# Antibody Fv substitutions against an Ignavibacteria glycosyl transferase family 1 domain-containing protein

Target sequence: MEYLSIADVCIAPDQPNGLNEYLTLIKVMEYMKAKKPFVSFDLKETRDLAKGSGLYADSLDDFIQKILKIIDDPQLAAKLGKEGKAIIENEYLWEHSEKKLLSLYTKLLQ

Starting Fv: VH: QVQLQQSGAELVKPGASVKLSCKASGYNFTLSFIYWVKQRPGQGLEWIGEITPLFGTANFNEKFKSKATLTVDKSSSTAYMQLSSLTSEDSAVYYCTRNRRGDYWGQGTLVTVSA VL: DIQMTQSPASLSVSVGETVTITCRASENIGDGVAWYQQKQGKSPQLLVYAADDLEDGVPSRFSGSGSGTQYSLKINSLQSEDFGSYYCQHSDFDTWTFGGGTKLEIK

Predicted starting complex, target first:
Amino acid sequence: MEYLSIADVCIAPDQPNGLNEYLTLIKVMEYMKAKKPFVSFDLKETRDLAKGSGLYADSLDDFIQKILKIIDDPQLAAKLGKEGKAIIENEYLWEHSEKKLLSLYTKLLQ
Amino acid sequence: QVQLQQSGAELVKPGASVKLSCKASGYNFTLSFIYWVKQRPGQGLEWIGEITPLFGTANFNEKFKSKATLTVDKSSSTAYMQLSSLTSEDSAVYYCTRNRRGDYWGQGTLVTVSA
Amino acid sequence: DIQMTQSPASLSVSVGETVTITCRASENIGDGVAWYQQKQGKSPQLLVYAADDLEDGVPSRFSGSGSGTQYSLKINSLQSEDFGSYYCQHSDFDTWTFGGGTKLEIK
């Protein structure tokens, strides 16, 4: 069995809008905690949280290419997953991430 | 079974161009990157670049951007690398590889640039 | 641009000995490291991926370890078939970087 498959690459395919930003942030935090590499459309809050631990796509074609790249490169997949886990556990306390989610949610209700 | 079959050895003159081929079989060529690696005699491995057959999009090591051109033919499941303006520094074995789900490398193509 | 400094450049060792090859990255690379073996006249073959995961079919005398900027390949109880060159390799999103290689000569 291969060490990386499509099931091991997490995706946050929601296009930017107020509600989707909140849902995307929740998904990305779950992926980082699970030490899973991910591809997301480029959202400010997601990039601020995950930094260099994710791949951020500008278009659907770019999104697909980035998924294929992670599937194709176990070393890249390991690097991204490990960095995401470290960010959640070592640089971003869960408490701080919750505050970011609540801030975004508050903006959506306005 | 996965195979990457590379074209035969090339003896070429300085200033010429050469086009190397890498024919894939035994897997879905369109959905897997092809990577190209250079190895001069007695030297280490050097990454040249990569191409995704699905989109025909290539990405290069900056050192090789003006030297190499990567293309694919999806109908024949073949990747190509063209090397231009050849010099003696281009004399090397060139490999294609698929680094996905079990490492597979072509057998290498020897290019010799000699006046 | 990440540099991979591999040491030693060459080793001369006997069958049955234990060998350690080291690769140092210019920055934290988060286990994004592979180790390749290249026997003379042959294509490279993957031994270890993701720093410490052994590729299928690779003998258990090979092992990878390390974290951050320092990574190692260890060969226990060296066999005559282990003669050749070894390379570490790092993958970034848009770049592969190979170490300079280690030539392993068996006496």

The site was mostly helical, covering much of target D61 to A86, plus L55, M1 and E2. At the start, heavy-chain F33, T52 and F55 lay along the target's D61–D72 stretch, while heavy-chain E50 and R100 formed salt bridges with target K69 and D72. Light-chain S91 hydrogen-bonded to target D73, and light-chain D31 and D92 paired with target K82 and K79.

All structures and binding outcomes here were predicted, and none was measured. Each round was compared with the template, the best design up to that point. Numbering runs sequentially along each chain, and residues without a heavy-chain or light-chain label are the target's.

## The center and the K69 salt bridge

Round 1, light-chain S91→W, gave a large predicted loss. The CDR-L3 serine had hydrogen-bonded to D73 and rested against Q75, whereas the variant could not be placed reliably on the target. An indole was probably too bulky for this spot.

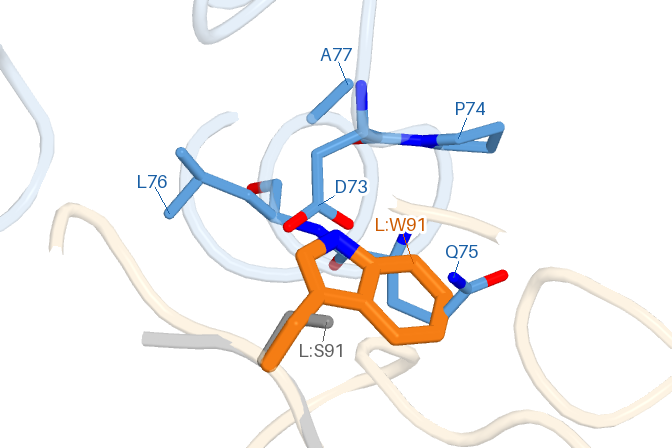
Light-chain S91→W overlaid on the earlier pose near D73–A77, with the old side chain gray, the new one orange and target residues blue. Dashes in these pictures mark polar contacts in a single prediction; the discussion ignores those that don't recur across predictions.

Round 2 combined heavy-chain E50→W / light-chain Y49→F and ranked far lower. The CDR-H2 glutamate had paired with K69, and the framework tyrosine had leaned on P74. No dependable pose emerged. Trading a salt bridge for a bulky ring seemed more disruptive than removing a hydroxyl, but neither change was tested alone.

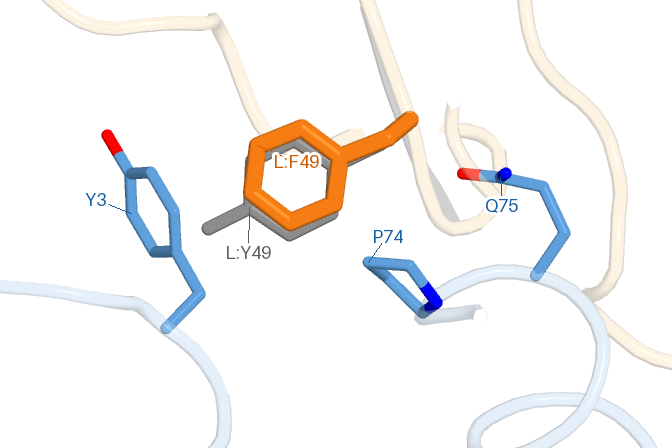
Light-chain Y49→F overlaid on the earlier pose, with Y3, P74 and Q75.

## CDR-L1 and CDR-H3

In round 3, light-chain I29→Q / G30→K left the ranking essentially unchanged. Both CDR-L1 residues had only grazed the target. The glutamine now hydrogen-bonded to K79, while the lysine lay along K79 and K82 and formed a salt bridge with E83. The loss of the heavy-chain S32 hydrogen bond to D72 may have offset these additions, and the starting design remained the template.

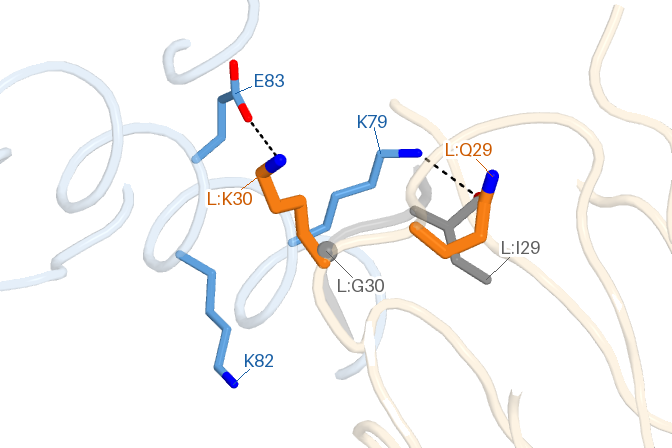
Light-chain G30→K and I29→Q beside K79, K82 and E83.

Heavy-chain R101→P produced a predicted gain in round 4 and became the template. The CDR-H3 arginine had only brushed E2, and the proline made no lasting contact. Heavy-chain R100 gained packing with P74 and heavy-chain T57 with Q65, although D72 lost its salt bridge to heavy-chain R100 and its hydrogen bond to heavy-chain S32. Proline restricts the backbone, so it may have helped by shaping the loop.

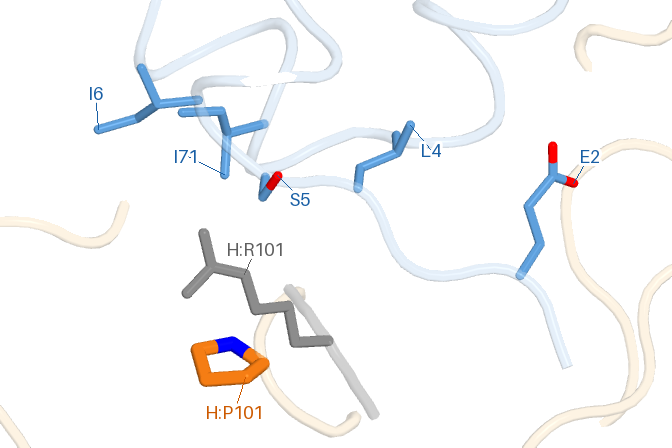
Heavy-chain R101→P with E2, L4, S5, I6 and I71.

Round 5, heavy-chain R100→H / light-chain I29→Q, underperformed heavily in silico. The arginine had stretched across D72 and P74, while the isoleucine had scarcely reached K79. The variant had no reliable pose. Since the glutamine had been tolerated as part of round 3, suspicion fell on the histidine.

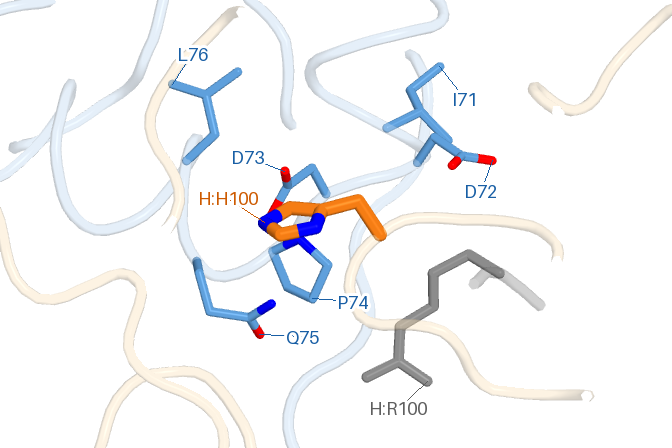
Heavy-chain R100→H overlaid on the earlier pose, with I71–L76.

## Around D72 to L76

With light-chain Y49→V, round 6 was expected to be a weaker binder. The tyrosine had covered P74, but valine managed only a faint contact with Q75. Aromatic rings stack well against proline, and the short branched side chain apparently could not replace that surface.

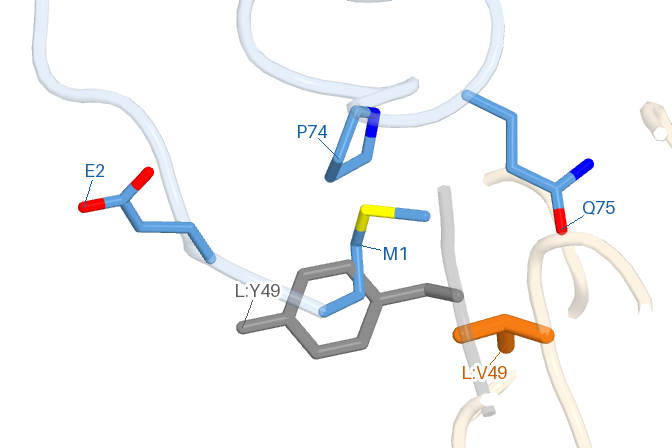
Light-chain Y49→V with M1, E2, P74 and Q75.

Light-chain S91→I ranked lower in round 7. Isoleucine kept the contact with Q75 but gave up serine's hydrogen bond to D73 and its packing with L76. Contacts at D72 also rearranged: heavy-chain Y35 lost its hydrogen bond, and heavy-chain R98 gained a salt bridge. Like tryptophan, isoleucine was larger than serine and lacked its hydroxyl, which suggested a preference for a small polar residue.

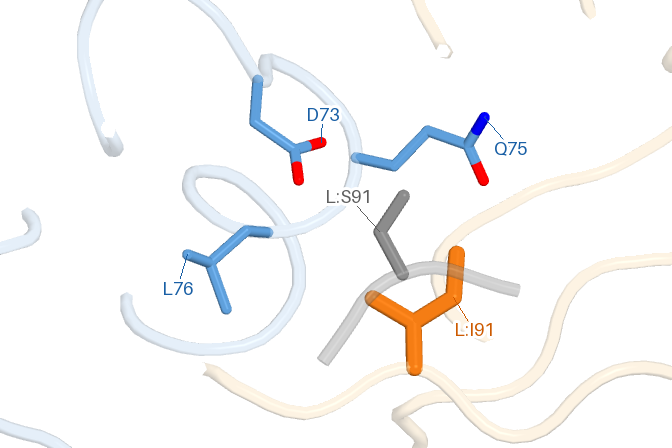
Light-chain S91→I beside D73, Q75 and L76.

Round 8 paired heavy-chain R100→K / light-chain G30→D for a predicted loss. Lysine preserved the contacts with D72 and P74 and added I71. Aspartate reached K79 and K82 more fully than glycine had, but brought a negative charge close to E83. The light-chain A50 backbone bond to Q75 also gave way to one from light-chain Q89. Repulsion was a plausible cause, though its effect could not be separated from the lysine's.

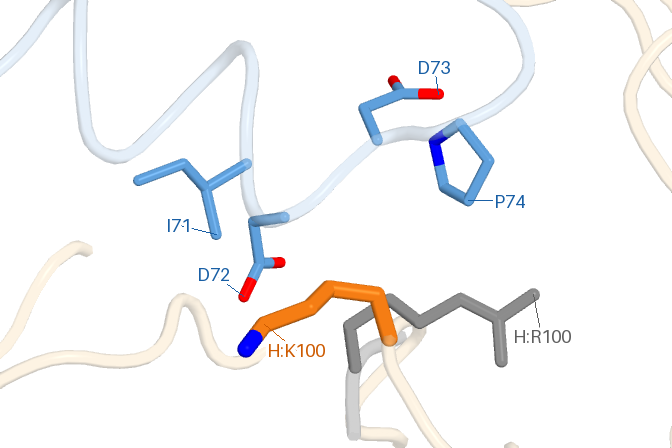
Heavy-chain R100→K with I71–P74.

## The two ends of the site

In round 9, heavy-chain T52→L / light-chain G30→Y outperformed the template in silico and replaced it. In CDR-H2, leucine kept threonine's contact with Q65 and extended to the hydrophobic L68. At the other end, tyrosine spread over K79, K82 and E83, where glycine had offered almost nothing. Heavy-chain T57 lost its packing with Q65, and light-chain H90 its hydrogen bond to K79. Both new side chains plausibly buried more surface without adding charge, but their separate shares were unknown.

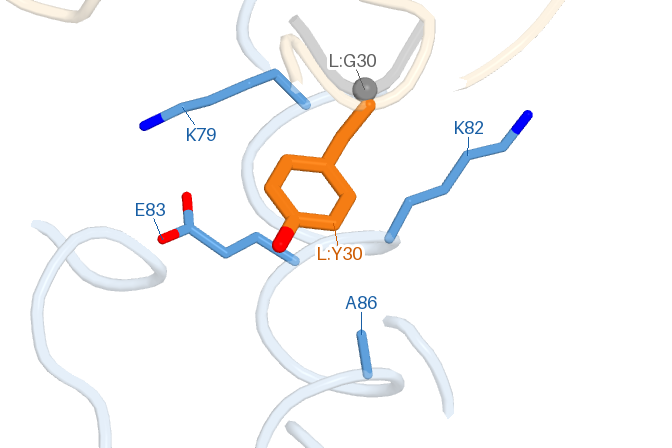
Light-chain G30→Y with K79, K82, E83 and A86.

## The partners of D72 and D73

A predicted loss followed light-chain S91→Q / W96→E in round 10. Both original CDR-L3 residues had hydrogen-bonded to D73. Glutamine kept that bond but lost the packing with Q75 and L76, and glutamate held no consistent contact. Heavy-chain R100 left D72 for a salt bridge with D73, coming near the like-charged K69. Replacing a donor with an acid near an aspartate probably hurt, although the glutamine may also have contributed.

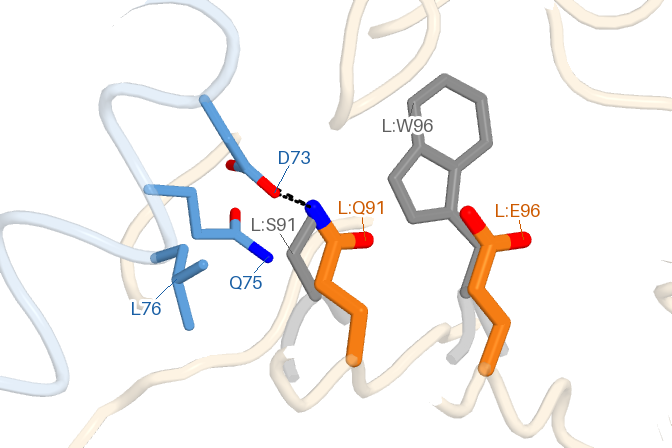
Light-chain S91→Q and W96→E with D73, Q75 and L76.

Round 11, heavy-chain R100→N / light-chain D56→I, ranked below the template. The arginine had rested against Y3 and D72 in this comparison. Asparagine instead made a backbone-to-backbone hydrogen bond with D72 and bonded to and packed against D73, while heavy-chain Y35 lost its bond to D72. The CDR-L2 change went from no regular contact to a marginal one with M1, so the CDR-H3 rearrangement seemed the likelier cause.

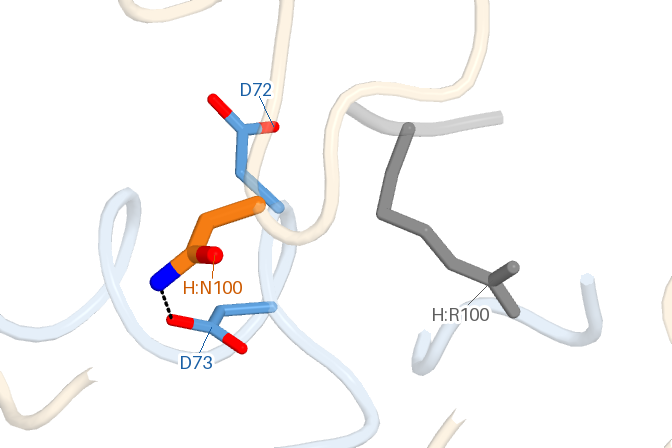
Heavy-chain R100→N beside D72 and D73, with the old binder overlaid on the new pose.

## The light chain along Q75 to K82

Light-chain V33→L made no appreciable difference in round 12. Valine and leucine each just skimmed Q75, so the extra carbon at this CDR-L1 position added no real contact. The template was kept.

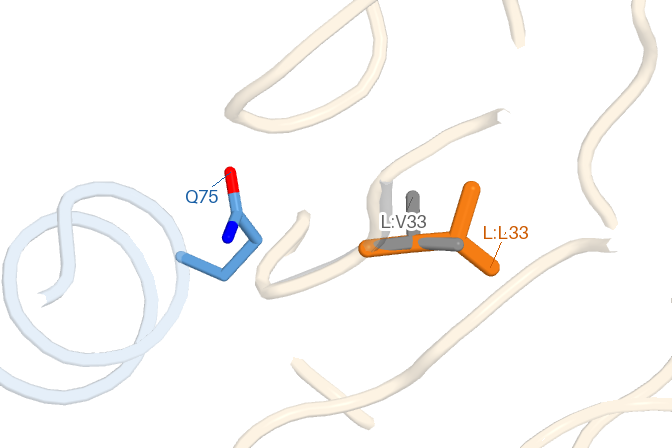
Light-chain V33→L near Q75.

Round 13, light-chain D31→N / D56→N, ranked level with the template and was not carried forward. The CDR-L1 asparagine still lay against K82 but could not form the salt bridge, and the CDR-L2 asparagine only grazed E2. Light-chain H90 and F93 picked up contacts with K79 and K66. Either the salt bridge contributed little or these additions compensated for it.

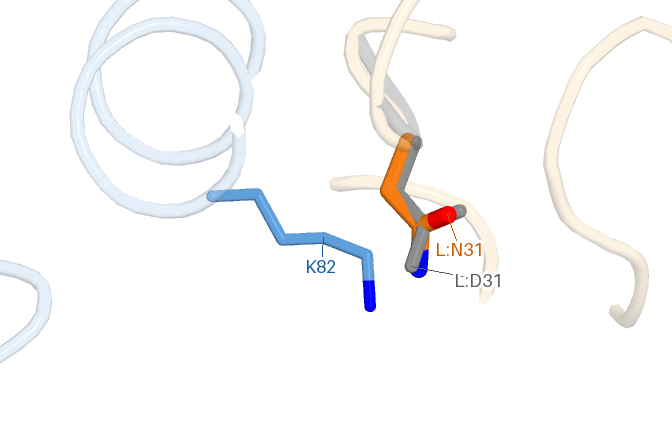
Light-chain D31→N beside K82.

In round 14, light-chain A34→S was expected to bind about as well as the template, which stayed in place. Alanine had simply nestled against Q75, whereas serine made side-chain and backbone hydrogen bonds to it. Light-chain V33 and S91 also bonded to Q75, but light-chain S91 lost packing with Q75 and L76, and light-chain F93 with L76. The new polar contacts appeared to do no more than balance the lost packing.

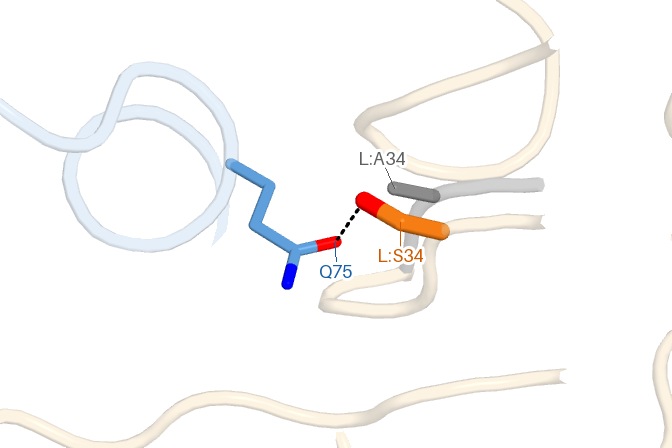
Light-chain A34→S beside Q75.

## The Q65 to K69 face and CDR-H3

Round 15, light-chain D92→Q / F93→Y, ranked higher and became the template. Glutamine surrendered the aspartate's salt bridge with K79 and made only slight contact with L76. The phenylalanine had lain against L55 and L76, while tyrosine lay against L55, K66 and K69, hydrogen-bonded to Q65 and made a backbone hydrogen bond with K69. Heavy-chain Y35 lost its own bond to K69. A ring with a polar tip seemed well suited to this mixed surface, although the gain belonged to the pair.

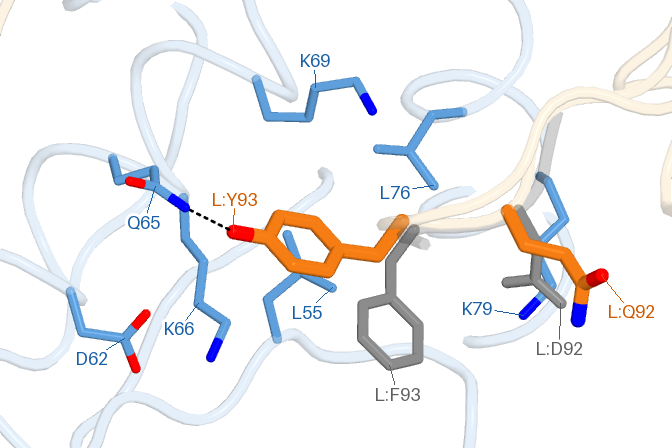
Light-chain F93→Y and D92→Q with L55, D62, Q65, K66, K69, L76 and K79.

Heavy-chain R100→Y caused a large predicted loss in round 16. Where arginine had spanned D72 and P74, tyrosine made a backbone hydrogen bond with D73 and lay against L76 and K79. The binder shifted, bringing light-chain Y30 to K51, separating heavy-chain F33 from L68 and D72, and breaking the heavy-chain Y35 bond to D72. The ring apparently could not be accommodated in the original pose.

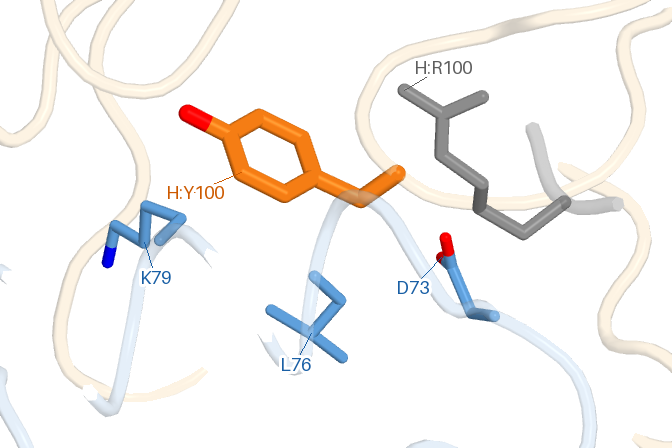
Heavy-chain R100→Y with D73, L76 and K79, the old binder overlaid on the new pose.

Round 17, heavy-chain T57→G, was neutral in silico and was not kept. The CDR-H2 threonine had hydrogen-bonded to Q65, which glycine hardly reached. That bond seemed dispensable, perhaps because several other binder residues already engaged Q65.

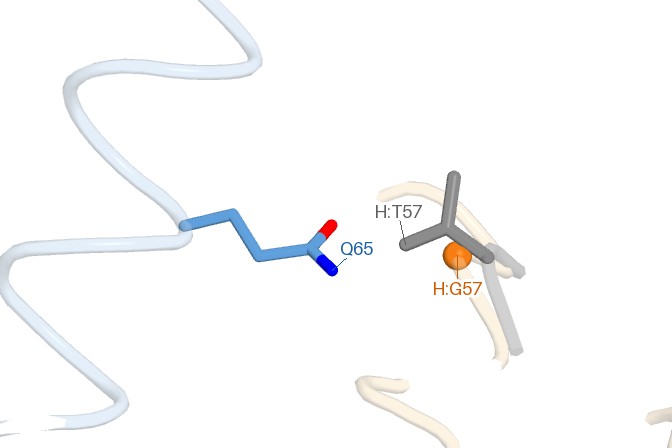
Heavy-chain T57→G near Q65.

In round 18, heavy-chain R100→H on its own was expected to be a weaker binder. Histidine exchanged the arginine's contacts with D72 and P74 for a backbone hydrogen bond with D73 and packing against L76. The pose moved much as it had with tyrosine, costing the same heavy-chain F33 and Y35 contacts. Arginine's length and flat, charged tip may together have held the loop in place, since designs with lysine or asparagine here had also ranked lower, albeit alongside other substitutions.

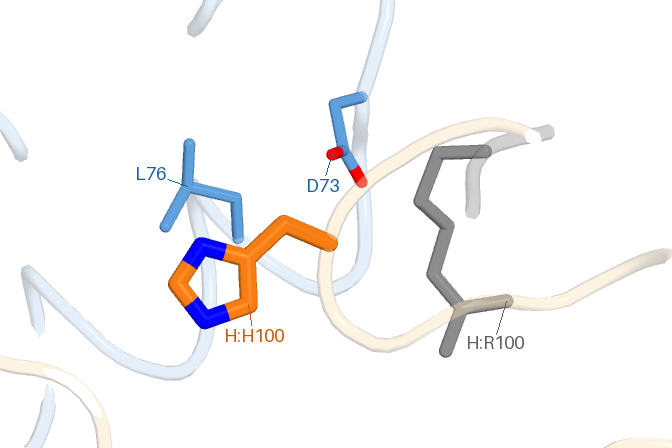
Heavy-chain R100→H with D73 and L76, the old binder overlaid on the new pose.

## The resulting design

The best design was the round 15 template, carrying heavy-chain T52→L / R101→P and light-chain G30→Y / D92→Q / F93→Y. It ranked far above the start, and its interface was predicted with confidence.

Final Fv: VH: QVQLQQSGAELVKPGASVKLSCKASGYNFTLSFIYWVKQRPGQGLEWIGEILPLFGTANFNEKFKSKATLTVDKSSSTAYMQLSSLTSEDSAVYYCTRNRPGDYWGQGTLVTVSA VL: DIQMTQSPASLSVSVGETVTITCRASENIYDGVAWYQQKQGKSPQLLVYAADDLEDGVPSRFSGSGSGTQYSLKINSLQSEDFGSYYCQHSQYDTWTFGGGTKLEIK

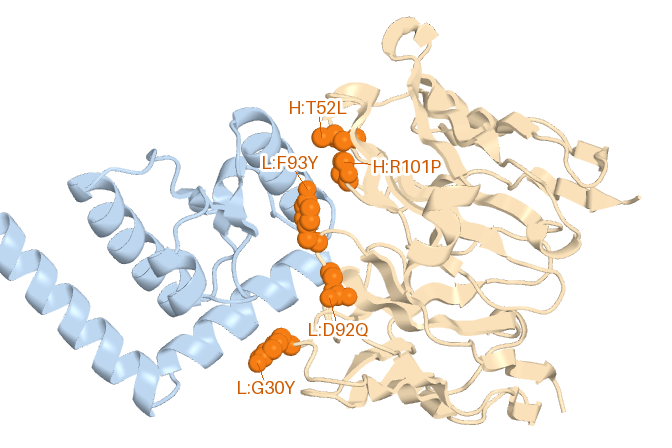
The whole final complex, with the target pale blue, the binder pale orange and side chains that differ from the start as orange spheres.

## What the target wanted

At the center, the predictions favored arginine at heavy-chain 100 across D72 and P74, next to proline at heavy-chain 101, with heavy-chain F33 and Y35 holding D72. They also favored a small hydroxyl at light-chain 91 for D73 and an aromatic ring at light-chain 49 over P74. Heavy-chain E50 and light-chain W96, partners of K69 and D73, looked worth keeping, though each was changed only in a pair.

Farther out, the favored designs added uncharged surface through paired substitutions: leucine at heavy-chain 52 for Q65 and L68, beside heavy-chain F55; tyrosine at light-chain 30 for K79, K82 and E83; and tyrosine at light-chain 93 for L55 and the Q65–K69 face. The light-chain salt bridges to K79 and K82 appeared expendable, and extra hydrogen bonds to Q75 brought no predicted gain.

The predictions argued against larger side chains at light-chain 91, rings at heavy-chain 100, a short side chain at light-chain 49 and, less certainly, new acids near D73 or E83.